# Reading an antibody interface with ZapA

The target is the cell division protein ZapA from Nitrospinota: MAKIQIYGKTYNIKSSSGLIETEEVANYVDLKMRELSELGSKTPTLDLAILAALNIAQELMELQKQIDAQNQDREDKIGKLLLELDNELQIIDN

The starting binder is an antibody Fv: VH: EVQLVESGGGLVQPGGSLRLSCAASGFTSINTTMHWVRQAPGKGLEWVAVIFLSRGTTAYADSVKGRFTISADTSKNTAYLQMNSLRAEDTAVYYCARDTGKRAFVLDYWGQGTLVTVSS VL: DIQMTQSPSSLSASVGDRVTITCRASQDIYDALAWYQQKPGKAPKLLIYSADSLESGVPSRFSGSGSGTDFTLTISSLQPEDFATYYCQQNYGATPTFGQGTKVEIK

Backbone model:
């Protein structure tokens, strides 16, 4: 169990066995809410949480698109190298 | 090992300017905050400013707003406090402080402090 | 701003005594309270976070309690090295604030 705090409230939740500690994940959400509270003075906590969730989802989806683009670029470069190698090995049949 | 080292304190005349630095080492996450907290001689702790290191968002105590600017260079793991239009009331030991990235605005790490004296 | 008021401002106690320091917030801050110890000439040191959670490496004689607006730091058996000033700090709002401090003197 991990004891975490988000925007002043404490929760006891199952610890993650992943690459990132549960406390760090909770802190990421907490800081997002605090940054947003500066922009919308006296915004209800639920609304801050919804806005934080939207911000996090956008960051995640943009990151996934960046990863997909990098992978495609890597595959394209490998394909061009293989084509160049194939051309160098071709002697007559073309 | 985690360390915070402040520098740049000294004697300055009222209306003058001074820039403090806080060099950090041993930290692995930018999903955290860096704070300046001051303590006037014989007085309690007063929070001054925060910077959210991931996006550069800042906030200030009313007593310094408009005169002080907090900034960071994450590539150097260093935060700064630019202090302009200094007043006698700004005389204090200035600490930089930082959370671990696990508990927002809980100040796990503190530097040794640097003294700023504002006097004629 | 959220105002934090500590009581007492100072106290004297003997080694082995149970010491209690209180902190009151001007509004509901749930569990968002930390306690710090500061010895003369030194930076503050975190003792308690989230009102009742003990920081790693802090002796078990220190404990925290409370929620909402009323919080307590307890030293169950005062030791000579506990001579210090203690501060509470709220971490609920965007602008953290500190109590004025409680000085603990050993008789």
């Amino acid at each position: 169990m991990a004891k975490i705090q988000i925007y002043g409230k404490t929760y006891n939740i199952k610890s993650s066995s992943g690459l990132i500690e549960t406390e760090e994940v909770a802190n990421y959400v907490d800081l997002k809410m605090r940054e947003l509270s500066e922009l919308g003075s006296k915004t209800p906590t639920l609304d801050l949480a919804i806005l934080a969730a939207l911000n996090i989802a956008q960051e995640l989806m943009e990151l996934q698109k960046q990863i997909d683009a990098q992978n495609q670029d890597r595959e394209d470069k490998i394909g061009k190298l293989l084509l160049e190698l194939d051309n160098e090995l071709q002697i007559i049949d073309n | 090992e985690v360390q915070l080292v402040e520098s740049g304190g000294g004697l300055v005349q009222p209306g003058g300017s001074l820039r403090l630095s806080c060099a950090a080492s041993g930290f692995t996450s930018i999903n955290t905050t860096m704070h300046w907290v001051r303590q006037a001689p014989g007085k309690g702790l007063e929070w001054v400013a925060v910077i959210f290191l991931s996006r550069g968002t800042t906030a200030y105590a009313d007593s310094v707003k408009g005169r002080f600017t907090i900034s960071a260079d994450t590539s150097k793991n260093t935060a700064y406090l630019q202090m302009n239009s200094l007043r006698a009331e700004d005389t204090a030991v200035y600490y930089c402080a930082r959370d671990t990235g696990k508990r927002a605005f809980v100040l796990d790490y503190w530097g040794q402090g640097t003294l700023v004296t504002v006097s004629s | 701003d959220i105002q934090m008021t500590q009581s007492p401002s100072s106290l004297s106690a003997s080694v082995g005594d149970r010491v209690t320091i209180t902190c009151r917030a001007s509004q509901d801050i749930y569990d968002a309270l930390a306690w710090y110890q500061q010895k003369p000439g030194k930076a503050p040191k975190l003792l308690i976070y989230s009102a009742d959670s003990l920081e790693s490496g802090v002796p078990s004689r220190f404990s925290g309690s409370g929620s909402g607006t009323d919080f307590t730091l307890t030293i169950s058996s005062l030791q000579p090295e506990d001579f210090a000033t203690y501060y509470c700090q709220q971490n609920y709002g965007a602008t953290p604030t500190f109590g004025q401090g409680t000085k603990v003197e050993i008789k």

The heavy chain begins on a ZapA helix bearing Asn27, Leu31, Arg34 and Glu35, while the light chain mainly meets the strands and turn from Lys3 to Thr10. Numbering runs sequentially along each chain, not by an antibody scheme.

All structures and binding effects here are computed predictions, not laboratory measurements. Each mutant is built from and compared with the incumbent, the best design so far.

## Heavy-chain Gly101 to Ser and Lys102 to Ser; light-chain Asp31 to Glu

With these replacements, would you call the binder stronger or weaker?

Prediction: Neither. In CDR-H3, Ser101 adds packing on ZapA Glu24, but Ser102 forfeits the salt bridge to ZapA Glu21. In CDR-L1, Glu31 gains backbone hydrogen bonds to ZapA Gln5 and Gly8. Gains and losses may cancel, and the start remains the incumbent.

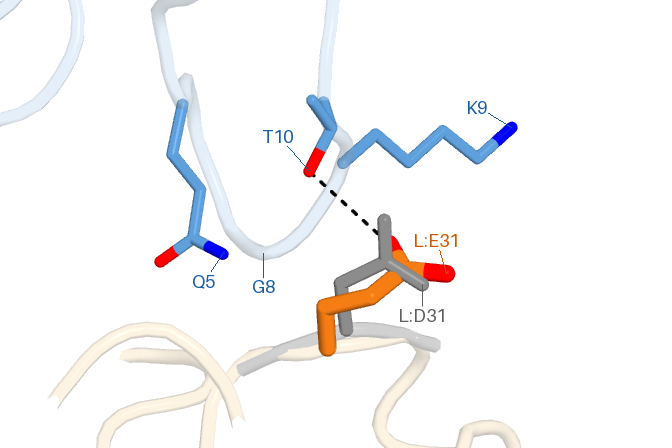
Light-chain Asp31 (gray) to Glu (orange), with ZapA Gln5, Gly8, Lys9 and Thr10 (blue). Throughout, dashed lines are the polar contacts of just the one model drawn; only those that persist from model to model count as bonds in the text.

## Heavy-chain Arg55 to Asp and Arg103 to Pro; light-chain Tyr30 to Trp

What would you expect from this mutant against ZapA?

Prediction: Much weaker binding. Arg55, in CDR-H2, sat near ZapA's like-charged Lys32, but an acid there could repel ZapA Glu35, and proline might distort CDR-H3. No reliable complex emerges, so these remain guesses.

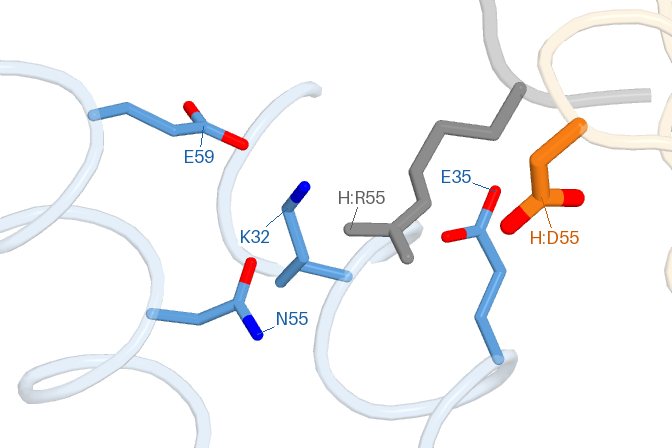
Heavy-chain Arg55 to Asp, with ZapA Lys32, Glu35, Asn55 and Glu59.

## Heavy-chain Thr57 to Ser; light-chain Tyr30 to Phe

Where does this mutant stand relative to the incumbent?

Prediction: Level. Ser57 still rests against ZapA Glu35 but loses threonine's hydrogen bond, and Phe30 leaves ZapA Lys9. Neither lost contact seems essential. The incumbent stays.

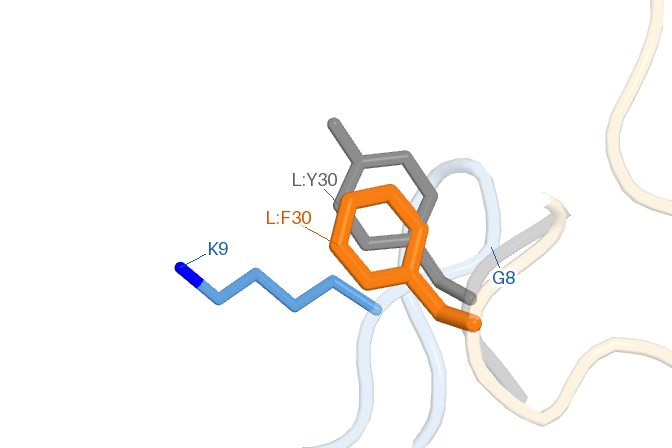
Light-chain Tyr30 to Phe, with ZapA Gly8 and Lys9.

## Light-chain Tyr30 to Lys and Ser50 to Ile

Would these replacements make a stronger or weaker binder?

Prediction: Neither, so the incumbent stays. In CDR-L2, the larger Ile50 lies against ZapA Lys3, Gln5 and Thr10, where serine only grazed Gln5. Lost light-chain packing along ZapA Tyr7 to Lys9 may offset that gain.

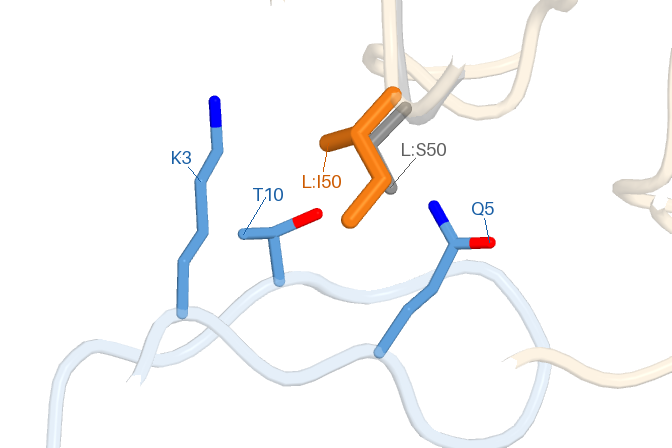
Light-chain Ser50 to Ile, with ZapA Lys3, Gln5 and Thr10.

## Heavy-chain Arg55 to Ser and Thr100 to Ser; light-chain Asp31 to Glu

What would you expect if these replacements were applied?

Prediction: Stronger binding, and all three carry forward. Ser55 removes the positive charge near ZapA Lys32 and hydrogen-bonds to Glu35, while heavy-chain Arg103 gains a salt bridge to ZapA Glu23. Ser100 has no lasting contact and Glu31 only brushes the target, making Ser55 a plausible but unisolated cause.

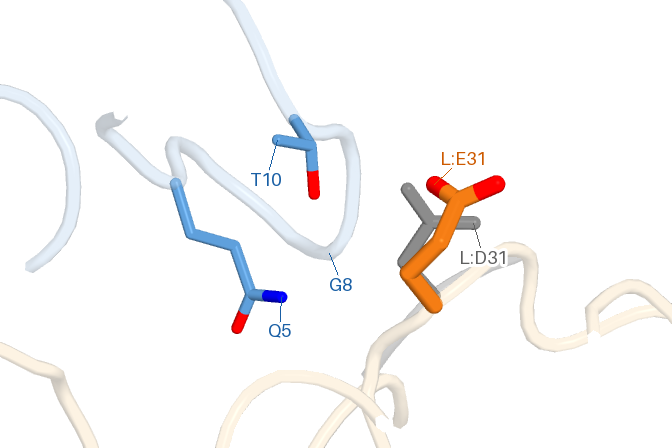
Light-chain Asp31 to Glu, with ZapA Gln5, Gly8 and Thr10.

## Heavy-chain Gly101 to Pro and Asp108 to Ala; light-chain Ala94 to Lys

Where would you place this mutant against the incumbent?

Prediction: Ahead, making it the new incumbent. In CDR-L3, Lys94 reaches the backbone of ZapA Glu35 and Ser37 with hydrogen bonds that alanine's side chain cannot make. Pro101 keeps the backbone bond to ZapA Asn27 and may stiffen its loop, while Ala108 stays off the target. Light-chain Glu31 also bonds to the backbone of ZapA Gly8 and Thr10.

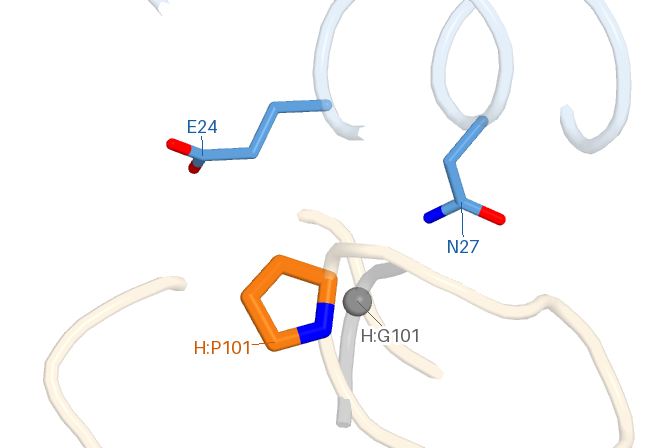
Heavy-chain Gly101 to Pro, with ZapA Glu24 and Asn27.

## Heavy-chain Thr33 to Arg and Ser54 to Lys; light-chain Tyr30 to Phe

Would you call this mutant a stronger or weaker binder?

Prediction: Far weaker, with no dependable placement on ZapA. Phe30 was tolerated earlier, so suspicion falls on the long, charged newcomers. Arg33, in CDR-H1, may fit poorly where threonine skimmed ZapA's hydrophobic Leu31.

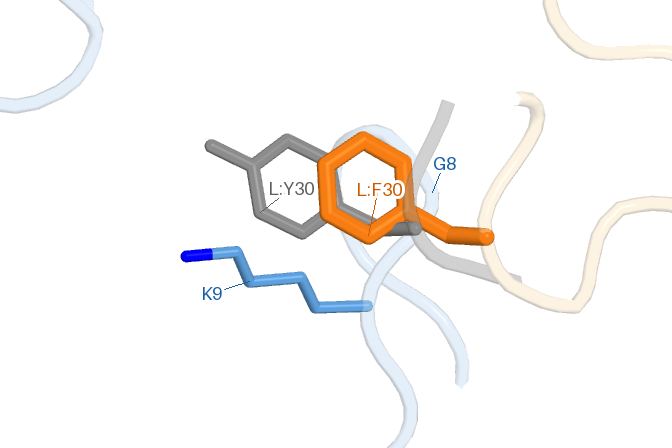
Light-chain Tyr30 to Phe, with ZapA Gly8 and Lys9.

## Heavy-chain Phe52 to Ala and Phe105 to Tyr; light-chain Thr95 to Asn

What should happen to binding with these replacements?

Prediction: It weakens sharply. Phe52 covered ZapA Leu31, Arg34 and Glu35, a surface alanine is too small to span. Tyr105 keeps ZapA Arg34 but loses Leu31, and Asn95 gives up ZapA Leu39. Together these probably remove too much nonpolar packing.

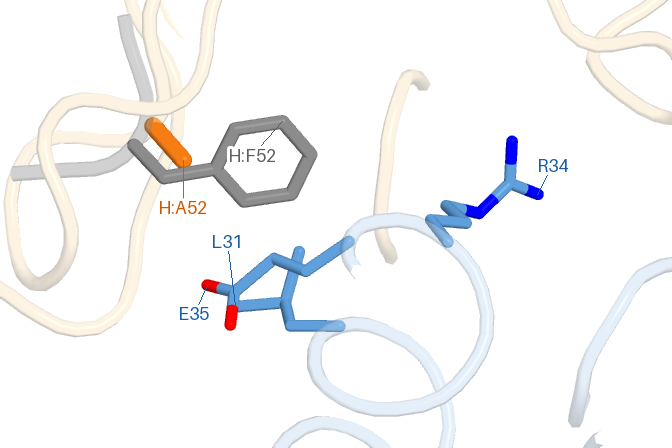
Heavy-chain Phe52 to Ala, with ZapA Leu31, Arg34 and Glu35.

## Heavy-chain Lys102 to Arg; light-chain Tyr30 to Trp and Tyr92 to Asn

How does this mutant compare with the incumbent?

Prediction: Level, so nothing carries forward. Arg102 moves the salt bridge from ZapA Glu21 to Glu23, and Trp30 covers ZapA Gly8 and Lys9 as tyrosine did. Asn92 loses its packing on ZapA Tyr7 and Gly8, perhaps balanced by new heavy-chain contacts with ZapA Leu39.

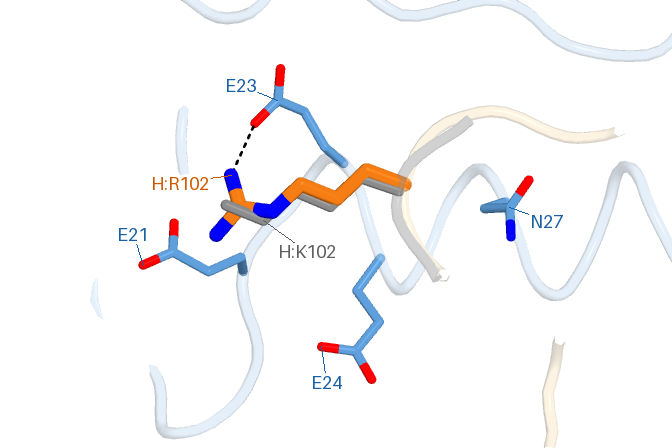
Heavy-chain Lys102 to Arg, with ZapA Glu21, Glu23, Glu24 and Asn27.

## Heavy-chain Ala104 to Gly; light-chain Tyr30 to His and Glu31 to Gln

Would the binder be stronger or weaker after these replacements?

Prediction: Weaker. His30 and Gln31 preserve most of their predecessors' contacts. Gly104, however, loses the backbone bond to ZapA Asn27 and packing on Asp30, Leu31 and Arg34. A missing methyl group and a looser loop are the likeliest explanation.

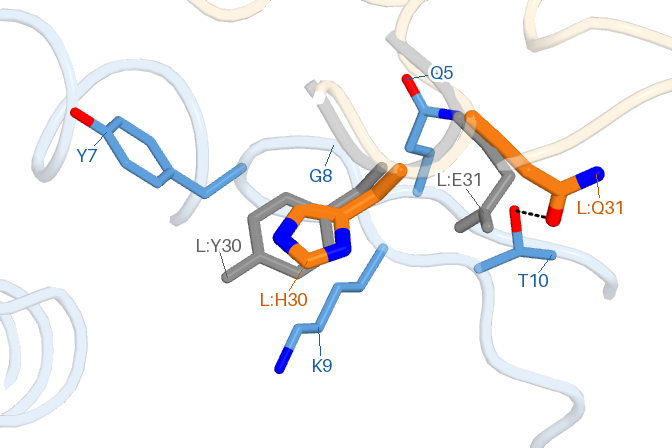
Light-chain Glu31 to Gln and Tyr30 to His, with ZapA Gln5, Gly8, Lys9 and Thr10.

## Heavy-chain Arg103 to Asn; light-chain Ala32 to Tyr and Tyr92 to Leu

What would you expect of this combination?

Prediction: Much weaker binding. Tyr32 gains packing and backbone-directed hydrogen bonds at ZapA Tyr7 and Gly8, but Leu92 leaves that turn and light-chain Tyr30 loses ZapA Lys9. Asn103, like arginine, only grazes ZapA Asn27. Bulk at position 32 may displace its neighbors.

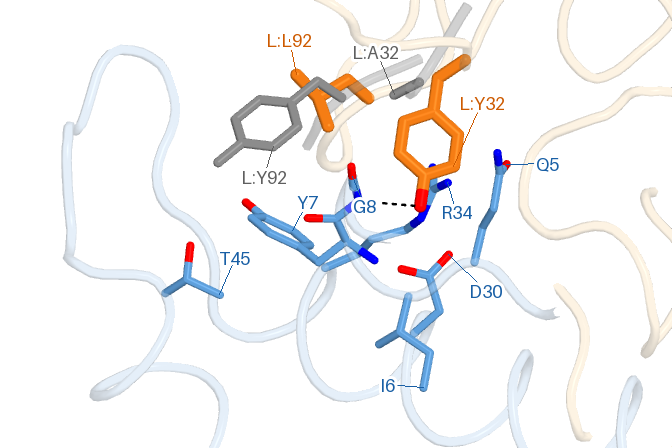
Light-chain Ala32 to Tyr and Tyr92 to Leu, with ZapA Tyr7, Gly8 and Arg34.

## Heavy-chain Ser55 to Asp and Phe105 to Trp

Where does this pair leave the binder relative to the incumbent?

Prediction: Far behind. Asp55 trades a hydrogen bond to ZapA Glu35 for probable repulsion. Trp105 keeps ZapA Arg34 but exchanges Leu31 for Glu38, and light-chain Gly93 and Lys94 lose bonds to the helix. Either replacement could be responsible.

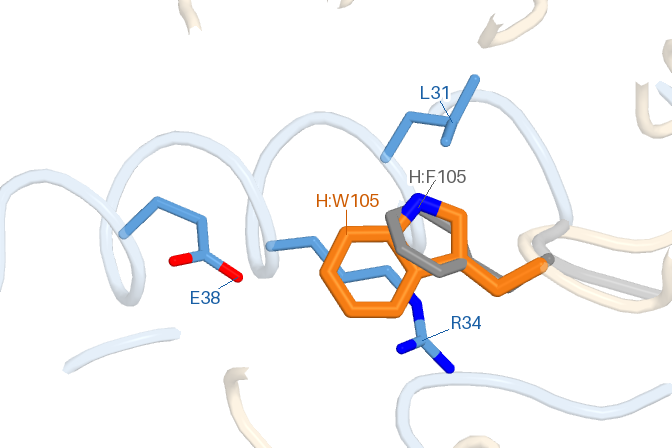
Heavy-chain Phe105 to Trp, with ZapA Leu31, Arg34 and Glu38.

## Heavy-chain Ser54 to Glu and Phe105 to Trp; light-chain Gly93 to Phe

Is the result a stronger or weaker binder?

Prediction: Weaker. Glu54 pairs with ZapA Lys32 but approaches its like-charged Glu59, and Trp105 again misses ZapA Leu31. Phe93 gains ZapA Tyr7 but loses glycine's backbone bond to Arg34. Neighboring Lys94 also loses its hydrogen bonds, suggesting a shifted CDR-L3.

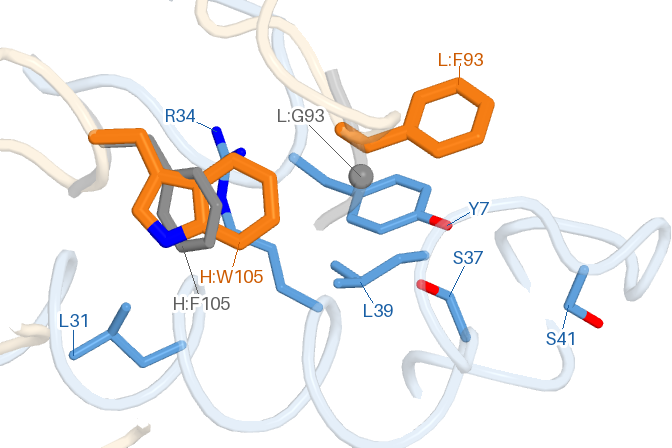
Light-chain Gly93 to Phe and heavy-chain Phe105 to Trp, with ZapA Tyr7, Leu31 and Arg34.

## Heavy-chain Ser54 to Arg; light-chain Pro96 to Ser

What would you expect from these two replacements?

Prediction: Stronger binding, and both join the incumbent. The contacts explain little: Arg54 merely brushes ZapA Tyr28, and position 96 makes no lasting contact before or after. Light-chain Lys94 gains packing on ZapA Glu35, perhaps because removing proline lets its loop settle.

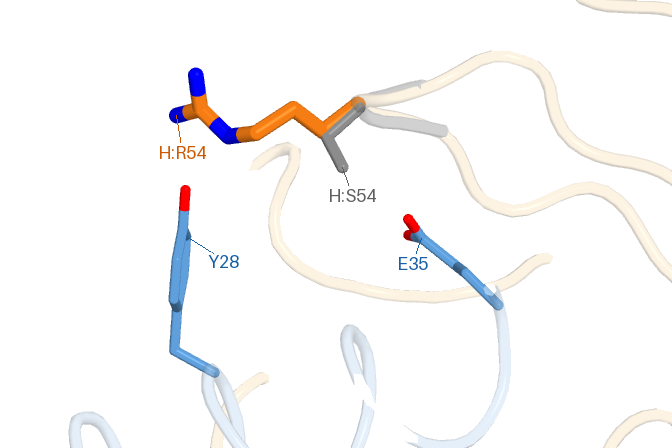
Heavy-chain Ser54 to Arg, with ZapA Tyr28 and Glu35.

## Heavy-chain Arg54 to Tyr and Phe105 to Asp

Where does this mutant stand against the incumbent?

Prediction: Far behind. Tyr54 makes only glancing contacts. Asp105 gives up the ring's packing on ZapA Arg34 and brings a negative charge near Asp30. Heavy-chain Ala104 also loses ZapA Asn27 and Arg34, consistent with repulsion unseating CDR-H3.

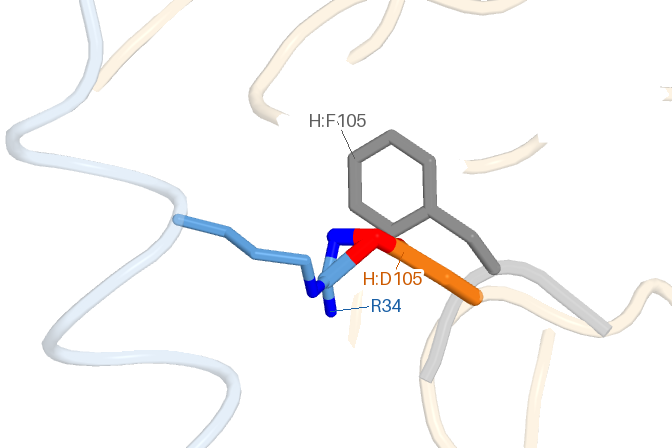
Heavy-chain Phe105 to Asp, with ZapA Arg34.

## Light-chain Tyr30 to Phe, Ala32 to Ile and Ser50 to Ala

Would you call this binder stronger or weaker?

Prediction: Far weaker. Phe30 loses ZapA Lys9, and Ala50 cannot hydrogen-bond to ZapA Gln5. Ile32 presses on ZapA Gly8 while light-chain Glu31 loses its backbone-mediated bonds to ZapA Gln5, Gly8 and Thr10. Again, a larger residue 32 may push the loop away.

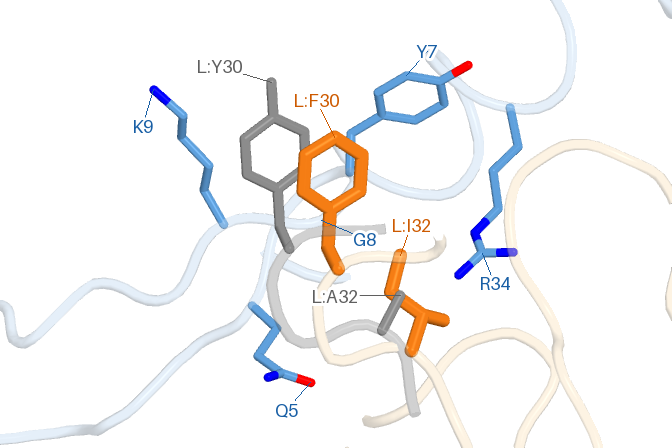
Light-chain Ala32 to Ile and Tyr30 to Phe, with ZapA Gln5, Gly8 and Lys9.

## The resulting design

The best design carries heavy-chain Arg54, Ser55, Ser100, Pro101 and Ala108, with light-chain Glu31, Lys94 and Ser96. It is predicted to bind far better than the start, with a confidently modelled interface.

Its sequence is: VH: EVQLVESGGGLVQPGGSLRLSCAASGFTSINTTMHWVRQAPGKGLEWVAVIFLRSGTTAYADSVKGRFTISADTSKNTAYLQMNSLRAEDTAVYYCARDSPKRAFVLAYWGQGTLVTVSS VL: DIQMTQSPSSLSASVGDRVTITCRASQDIYEALAWYQQKPGKAPKLLIYSADSLESGVPSRFSGSGSGTDFTLTISSLQPEDFATYYCQQNYGKTSTFGQGTKVEIK

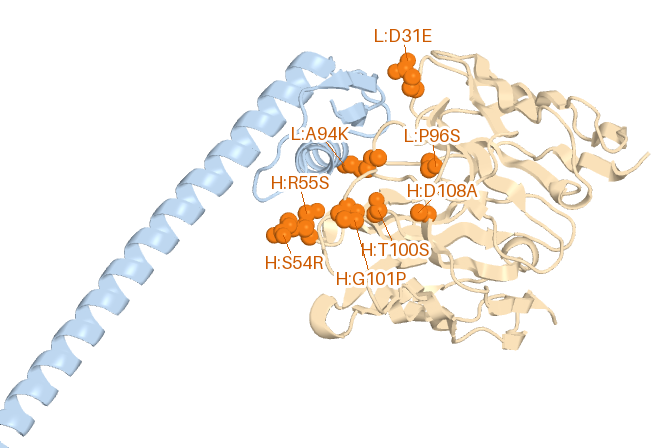
The final complex, with ZapA pale blue, the binder pale orange and side chains that differ from the start as orange spheres.

## What ZapA wants from a binder

On ZapA's helix, the predictions favor nonpolar cover for Leu31 and Arg34, supplied by heavy-chain Phe52, Ala104 and Phe105, with backbone hydrogen bonds to Asn27. Around that core, they favor a small hydroxyl at heavy-chain 55 for ZapA Glu35 and a positive charge at heavy-chain 102 for ZapA Glu21 or Glu23.

In the light chain, they favor Gly93 and a long hydrogen-bond donor such as Lys94 near the helix's end. Glu31 bonds along ZapA's strands and turn, Asp52 pairs with ZapA Lys3, and position 30 tolerates several side chains.

The predictions argue against acids at heavy-chain 55 or 105, shrinking heavy-chain Phe52 or Ala104, replacing heavy-chain Phe105 even with another aromatic, and enlarging light-chain Ala32 or Gly93. Because every mutant combines replacements, each preference remains an inference.